# Studying nanobody substitutions against an HTH LytTR-type domain

The target is an HTH LytTR-type domain-containing protein from Bacteroidota.

Target sequence: MQSFFFIHLNKQFIRINLHDIKYVEALAHHVKIYTDHGNFIPHLSLKQLETKLPMDLFARVNRSTLVPLQRIVSFDKDTAFLKDKKFSFTDKYKKEFEEKVTILLHQENNAGKTPE

Starting nanobody, numbered sequentially along the chain: QVQLQESGGGLVQAGGSLRLSCAASGSISSFNFIDWDRQAPGKQRELVATILRDGKTFYADSVKGRFTISRDNAKNTVYLQMNSLKPEDTAVYYCNANAVSRDFRARQYWGQGTQVTVSS

Folding the sequences together gives this model.
């Protein structure tokens, strides 16, 4: 699986490296891709983008926001916290997010337990 | 190297209007898109409005119907017309421009910001 993709803008194909993505937000029939090196607004829907991304590395947090798992610093019941930004989960996407990540909890028997 | 300068901020009563300007030192027709962002004290920076090279525009829900982004390529200036202002619109407003240079790097240029204060 490639660690990058190309978007079409202004008669050019522009490389976007997955590790550079901070988060993605929907703008009607476009997405705004925020990266460490600048931002892009290709004519793609969030759903179209999701069909091309390795979704074991990304999580939808709500109807309009997609976040790389590696960029989530912490979360609580309602909110995903990134370095400089926070986003609210909807209930559906919170449950989907929790299925993708490993959560280690203290239990009476500490050995071998993994997040649910 | 492109420089951006915002102007047009100030103190205005609720319900009033302001027009912000973002003047560029170079041609704005070459940018992929130009944004207005804002940041209120103690709050995270948020996107307010975007204008693409082809003229399509996008707005945050909180300002839709009240704010209009536009540009004048001949004057190398982007505008934000702000109508029906509310106290919650109080913030420093920043313009920023986004391009992809011939060296395959995205370039983003920021202004210094202009203060908008809406009194109740």
């Amino acid at each position: 699986m490639q660690s990058f993709f190309f978007i079409h803008l202004n008669k050019q194909f522009i490389r976007i490296n997955l590790h550079d993505i901070k988060y993605v937000e929907a703008l009607a029939h476009h997405v705004k891709i925020y990266t460490d090196h600048g931002n892009f607004i290709p004519h793609l829907s969030l759903k179209q983008l999701e069909t091309k991304l390795p979704m074991d590395l990304f999580a939808r947090v709500n109807r309009s926001t997609l976040v790389p798992l590696q960029r989530i610093v912490s979360f609580d019941k309602d909110t995903a916290f990134l370095k400089d930004k926070k986003f609210s989960f909807t209930d559906k996407y919170k449950k989907e997010f929790e299925e993708k990540v490993t959560i280690l909890l203290h239990q009476e028997n500490n050995a071998g337990k993994t997040p649910e | 190297q492109v420089q951006l300068q915002e102007s047009g901020g100030g103190l205005v009563q609720a319900g009033g209007s302001l027009r912000l300007s973002c003047a560029a030192s170079g041609s704005i027709s070459s940018f992929n898109f130009i944004d207005w962002d804002r940041q209120a004290p103690g709050k995270q920076r948020e996107l307010v409005a975007t204008i693409l090279r082809d003229g399509k525009t996008f707005y945050a829900d909180s300002v839709k119907g009240r704010f209009t982004i536009s540009r004048d390529n001949a004057k190398n200036t982007v505008y934000l017309q702000m109508n029906s202002l509310k106290p919650e619109d109080t913030a420093v407003y920043y313009c920023n421009a986004n391009a992809v240079s011939r060296d395959f790097r995205a370039r983003q240029y920021w202004g210094q910001g202009t203060q908008v204060t809406v009194s109740s």

All structures and binding effects here are predictions drawn from computer-built interfaces, not measurements.

## 1. T50N and F58L

In the starting nanobody, T50 grazes target I41, while F58 lies against target L27, A28 and H30. Together, the CDR2 substitutions T50N and F58L are predicted to weaken binding greatly. No reliable pose emerges, so the new contacts are unknown. A more polar side chain may suit I41 poorly, but the two effects cannot be separated. The starting nanobody remains the working design.

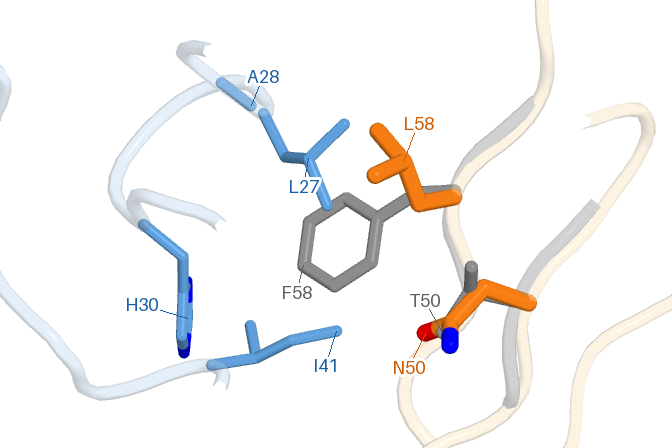
F58L and T50N, laid onto the earlier pose near target L27, A28, H30 and I41, with old side chains gray, new ones orange and target residues blue. Each close-up shows one of several predicted models, with close polar atoms joined by dashes; the text counts only contacts that most of the models share.

## 2. F33L, D35N and F58I

F33L replaces a CDR1 ring resting on target K32, N39, F40 and I41, D35N neutralizes the salt-bridge partner of target K32, and F58I removes the ring beside target L27 and H30. The calculation strongly disfavors this design and cannot place it with confidence. Losing both charge pairing and aromatic packing around K32 is a plausible cause.

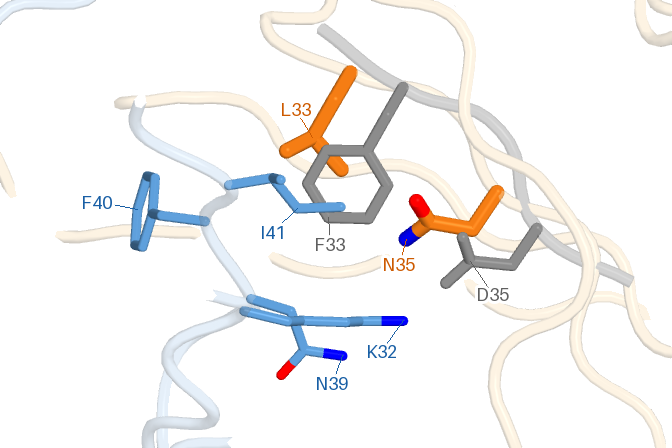
F33L and D35N with target K32, N39, F40 and I41.

## 3. F58Y and N98S

F58Y adds a hydroxyl to the ring contacting target L27, A28 and H30, while N98S shortens a CDR3 residue that brushes target N39. The result is a poorer predicted binder with an uncertain pose. The hydroxyl may be costly to bury, though no contacts are available to support this.

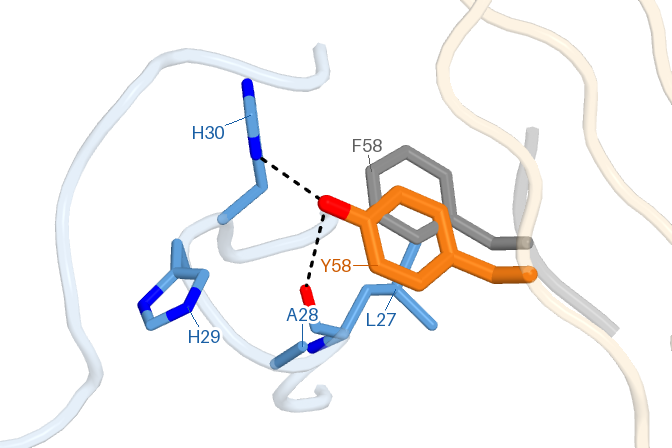
F58Y beside target L27, A28, H29 and H30.

## 4. K56H, N98S and A106S

Binder K56 leans on target H30, N98 grazes target N39, and A106 sits against target G38 and F40. With K56H, N98S and A106S, predicted affinity is about the same, and the working design stands.

H56 has no stable target contact, but both serines hydrogen-bond to the backbone of target N39. S106 also keeps the alanine's packing and forms a backbone-to-backbone hydrogen bond with target H37. Gains in CDR3 may offset the loss in CDR2, or the new bonds may simply replace bonds to water.

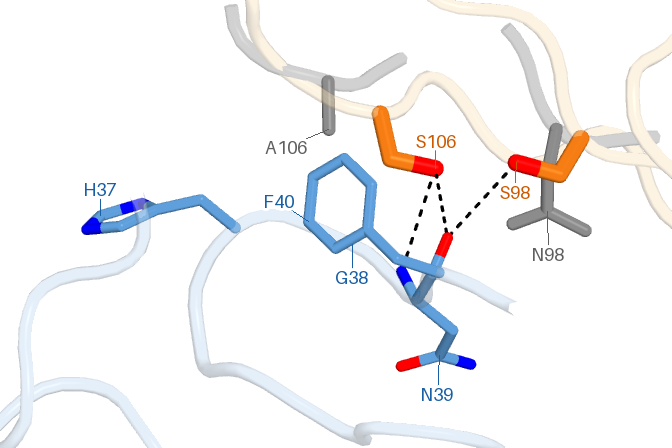
A106S and N98S with target H37, G38, N39 and F40.

## 5. R102P and A106G

In CDR3, R102P replaces a residue with no lasting target contact, and A106G removes the methyl group from the position against target G38 and F40. The modelled interaction gets stronger, and this becomes the working design.

P102 still has no steady partner, but the G106 backbone hydrogen-bonds to that of target H37, and binder R105 now rests on the same histidine. Glycine may allow a closer approach while proline restricts the loop's shape. Either could account for the gain.

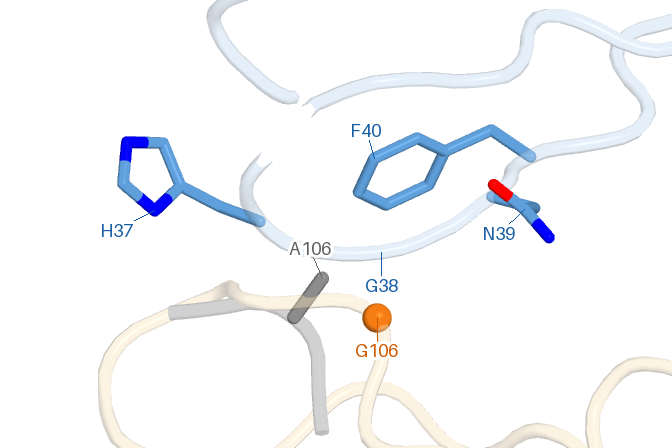
A106G next to target H37, G38, N39 and F40.

## 6. N32L, F58L and V100Y

Binder N32 hydrogen-bonds to target N10, F58 covers target L27, A28 and H30, and V100 now only skims target I14 and F40. Combining N32L, F58L and V100Y is expected to enhance affinity, and all three are carried forward.

L32 settles against target F40, and Y100 against I14 and F40. L58 retains contact with target L27 and H30, while binder T50 gains packing against target I41. Fuller burial of the hydrophobic patch around F40 probably outweighs the lost hydrogen bond. F58L also appears in design 1, a reminder that a combined result is no verdict on each substitution.

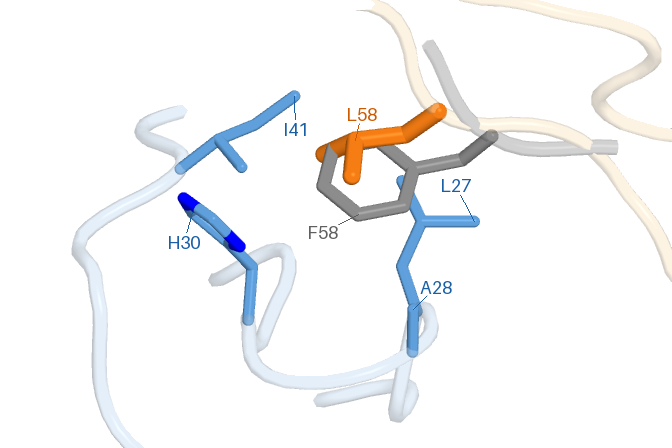
F58L among target L27, A28, H30 and I41.

## 7. L52W, R105Y and G106L

L52W enlarges a side chain touching target H30 and I41. R105Y and G106L alter the residues that engage target H37 through packing and a backbone hydrogen bond, respectively. This design is a far poorer predicted binder, with no dependable pose. Tryptophan or leucine may be too bulky for its site.

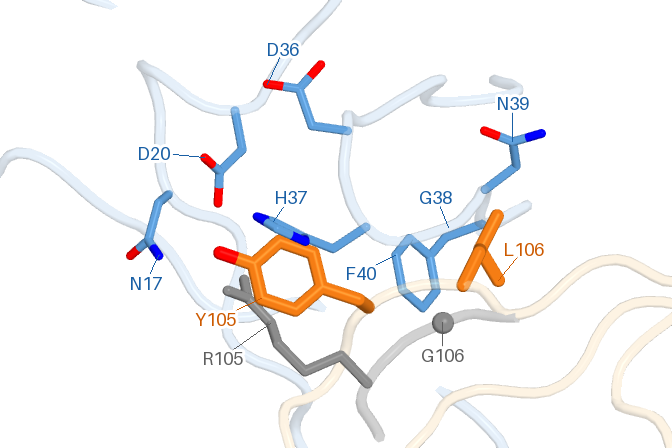
R105Y and G106L, overlaid on the earlier pose near target D20, H37, G38 and F40.

## 8. F33V, L58V and Y59F

Binder F33 spans target K32, N39, F40 and I41, L58 meets target L27 and H30, and Y59 lightly contacts L27. The set F33V, L58V and Y59F is expected to reduce affinity sharply, and the binding geometry is unresolved. The short valines probably leave gaps. As in design 2, losing the F33 ring is a suspect, although it is not tested alone.

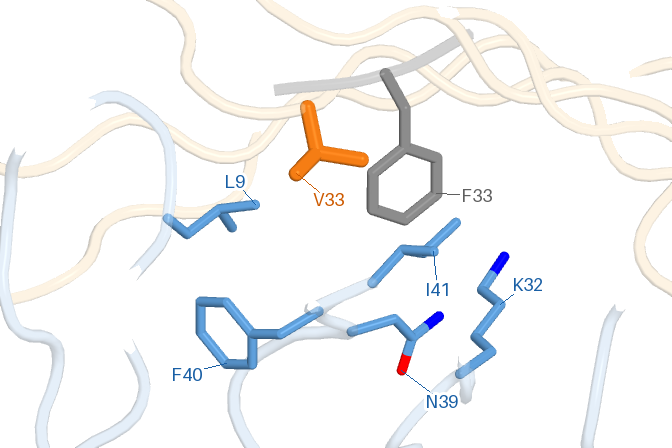
F33V facing target K32, N39, F40 and I41.

## 9. R53H and R105Y

R53H and R105Y replace arginines that lie against target N10 and H37, respectively. The calculation shows no clear preference, so neither substitution is kept.

H53 still contacts target N10. Y105 touches target R15, H37 and F40 and hydrogen-bonds to the R15 backbone, and these contacts do not explain the absence of a gain. Since tyrosine seems tolerated here, L52W or G106L is the likelier problem in design 7.

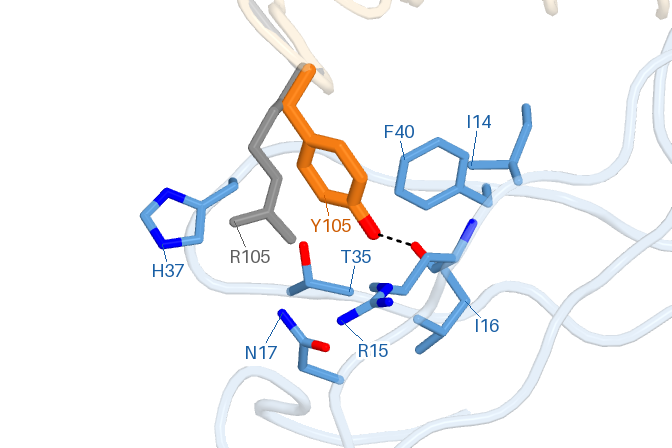
R105Y with target R15, H37 and F40.

## 10. Y100F and G106F

Y100F strips the hydroxyl from the ring on target I14 and F40, and G106F adds a ring where the binder backbone meets target H37. The modelled interaction gets much weaker, and no convincing pose is found. Crowding at position 106 would fit design 7 as well, though a role for the Y100 hydroxyl cannot be excluded.

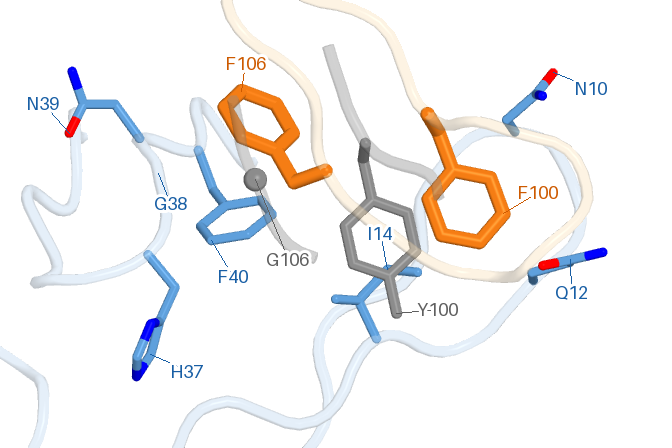
G106F and Y100F near target I14, H37, G38 and F40.

## 11. T50W and R105T

Binder T50 sits against target I41, and R105 against target H37. T50W with R105T is heavily disfavored by the calculation, leaving the new contacts undetermined. Tryptophan may overfill a space suited to threonine, while T105 may be too short to reach the histidine.

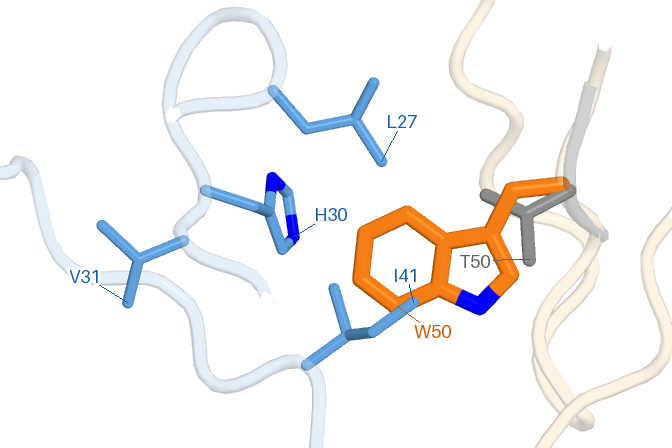
T50W, superimposed on the earlier pose beside target L27, H30, V31 and I41.

## 12. L32S and N98L

L32S puts a small polar residue in place of the leucine on target F40, and N98L makes a residue that skims target N39 hydrophobic. The pair is predicted to weaken binding severely and yields no trustworthy pose. Serine may uncover F40, and leucine may be a poor neighbor for the polar N39.

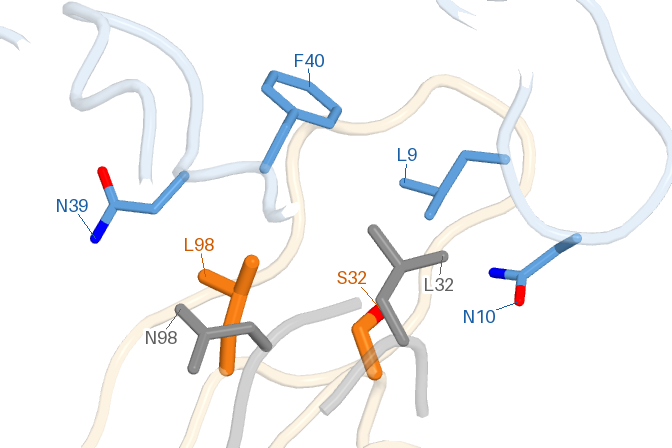
L32S and N98L with target L9, N10, N39 and F40.

## 13. L32S, K56Q and Y59M

Here L32S is joined by K56Q and Y59M. In the working design, L32 contacts target F40, K56 contacts target H30, and Y59 brushes target L27. The combination is expected to reduce affinity.

S32, Q56 and M59 make only glancing contact with target N10, H30 and L27, respectively. Lost packing on F40 and H30 is the likely cost. The decline is milder than in design 12, suggesting that N98L adds to the damage there.

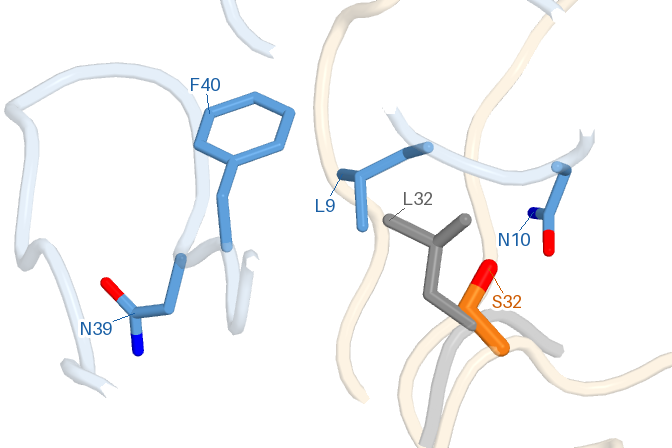
L32S near target L9, N10, N39 and F40.

## 14. K56L, L58Q and G106E

Binder K56 and L58 both touch target H30, L58 also reaches target L27, and G106 bonds to the target H37 backbone. Introducing K56L, L58Q and G106E gives a much poorer predicted binder that cannot be positioned reliably. Glutamine may be too polar for L27, and glutamate brings bulk and charge to a close backbone contact.

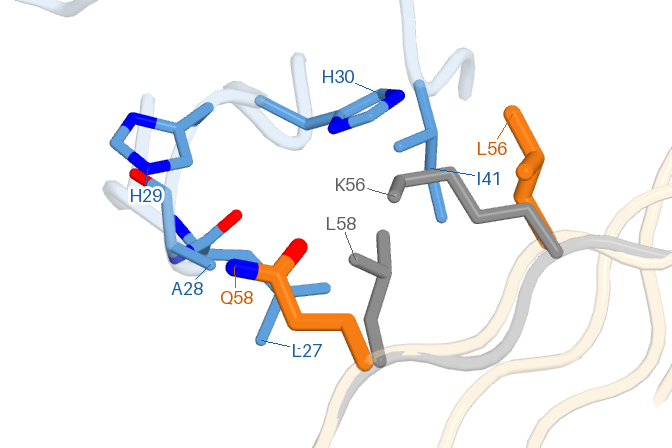
L58Q and K56L, laid onto the earlier pose by target L27, A28, H30 and I41.

## 15. T50M and G106Q

T50M lengthens the side chain against target I41, and G106Q adds one where the backbone pairs with target H37. The modelled interaction becomes far weaker, with no settled pose. Neither new residue is charged, so limited room at one or both sites is the simplest inference.

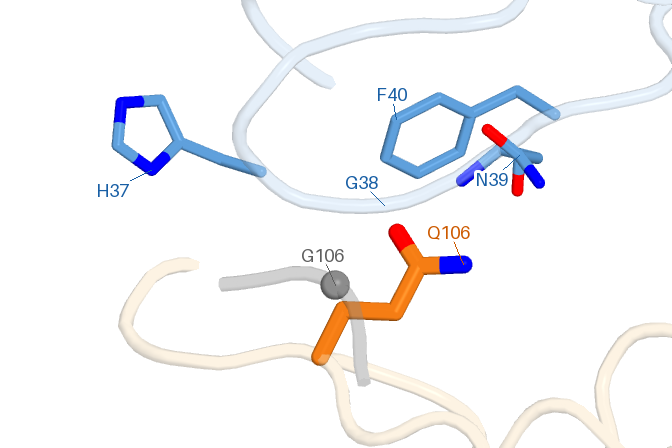
G106Q, overlaid on the earlier pose with target H37, G38, N39 and F40.

## 16. F104R and R107Y

In CDR3, F104 has no persistent target contact and R107 only grazes target G38. F104R with R107Y is predicted to strengthen binding, and both enter the working design.

R104 still lacks a steady partner, and Y107 remains at the fringe of target G38, so their contacts do not explain the gain. An indirect effect on loop shape or charge placement is possible.

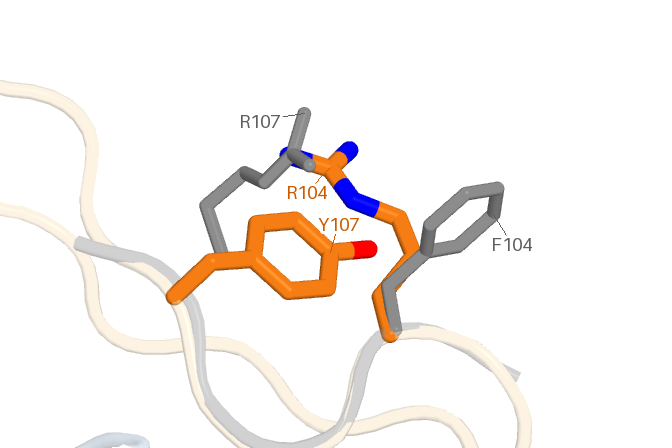
R107Y and F104R, with no target residue near enough to be drawn.

## The resulting nanobody

Design 16 is the best overall and a far better predicted binder than the start. It carries N32L, F58L, V100Y, R102P, F104R, A106G and R107Y, and its interface is modelled with confidence.

Final sequence: QVQLQESGGGLVQAGGSLRLSCAASGSISSFLFIDWDRQAPGKQRELVATILRDGKTLYADSVKGRFTISRDNAKNTVYLQMNSLKPEDTAVYYCNANAYSPDRRGYQYWGQGTQVTVSS

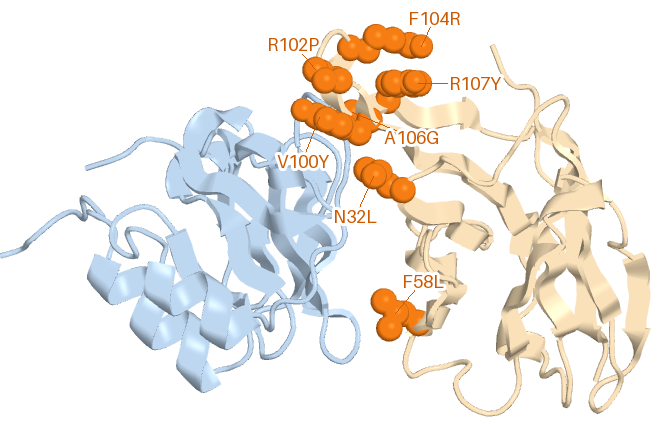
The whole final complex, with the target pale blue, the binder pale orange and side chains that differ from the start as orange spheres.

## What this target wants from a binder

The predictions favor hydrophobic cover for target I14, F40 and I41, supplied by binder L32, L52 and the rings of F33 and Y100, with a compact threonine at position 50. Nearby, binder L47 and L58 cover target L27, while K56 and L58 meet target H30.

Polar contacts complete the favored interface. Binder D35 forms a salt bridge with target K32, and binder R105 forms one with target D20, although tyrosine also seems tolerated at 105. Framework Q44 and R45, never varied, engage target K85 and K86. A small residue at binder position 106 appears to suit the backbone hydrogen bond with target H37: both glycine and serine make it.

The calculations disfavor designs that put anything larger than serine at binder position 106, enlarge T50, shrink F33, neutralize D35, or place serine at 32 or glutamine at 58. Because every design combines substitutions, these preferences are inferences rather than isolated effects.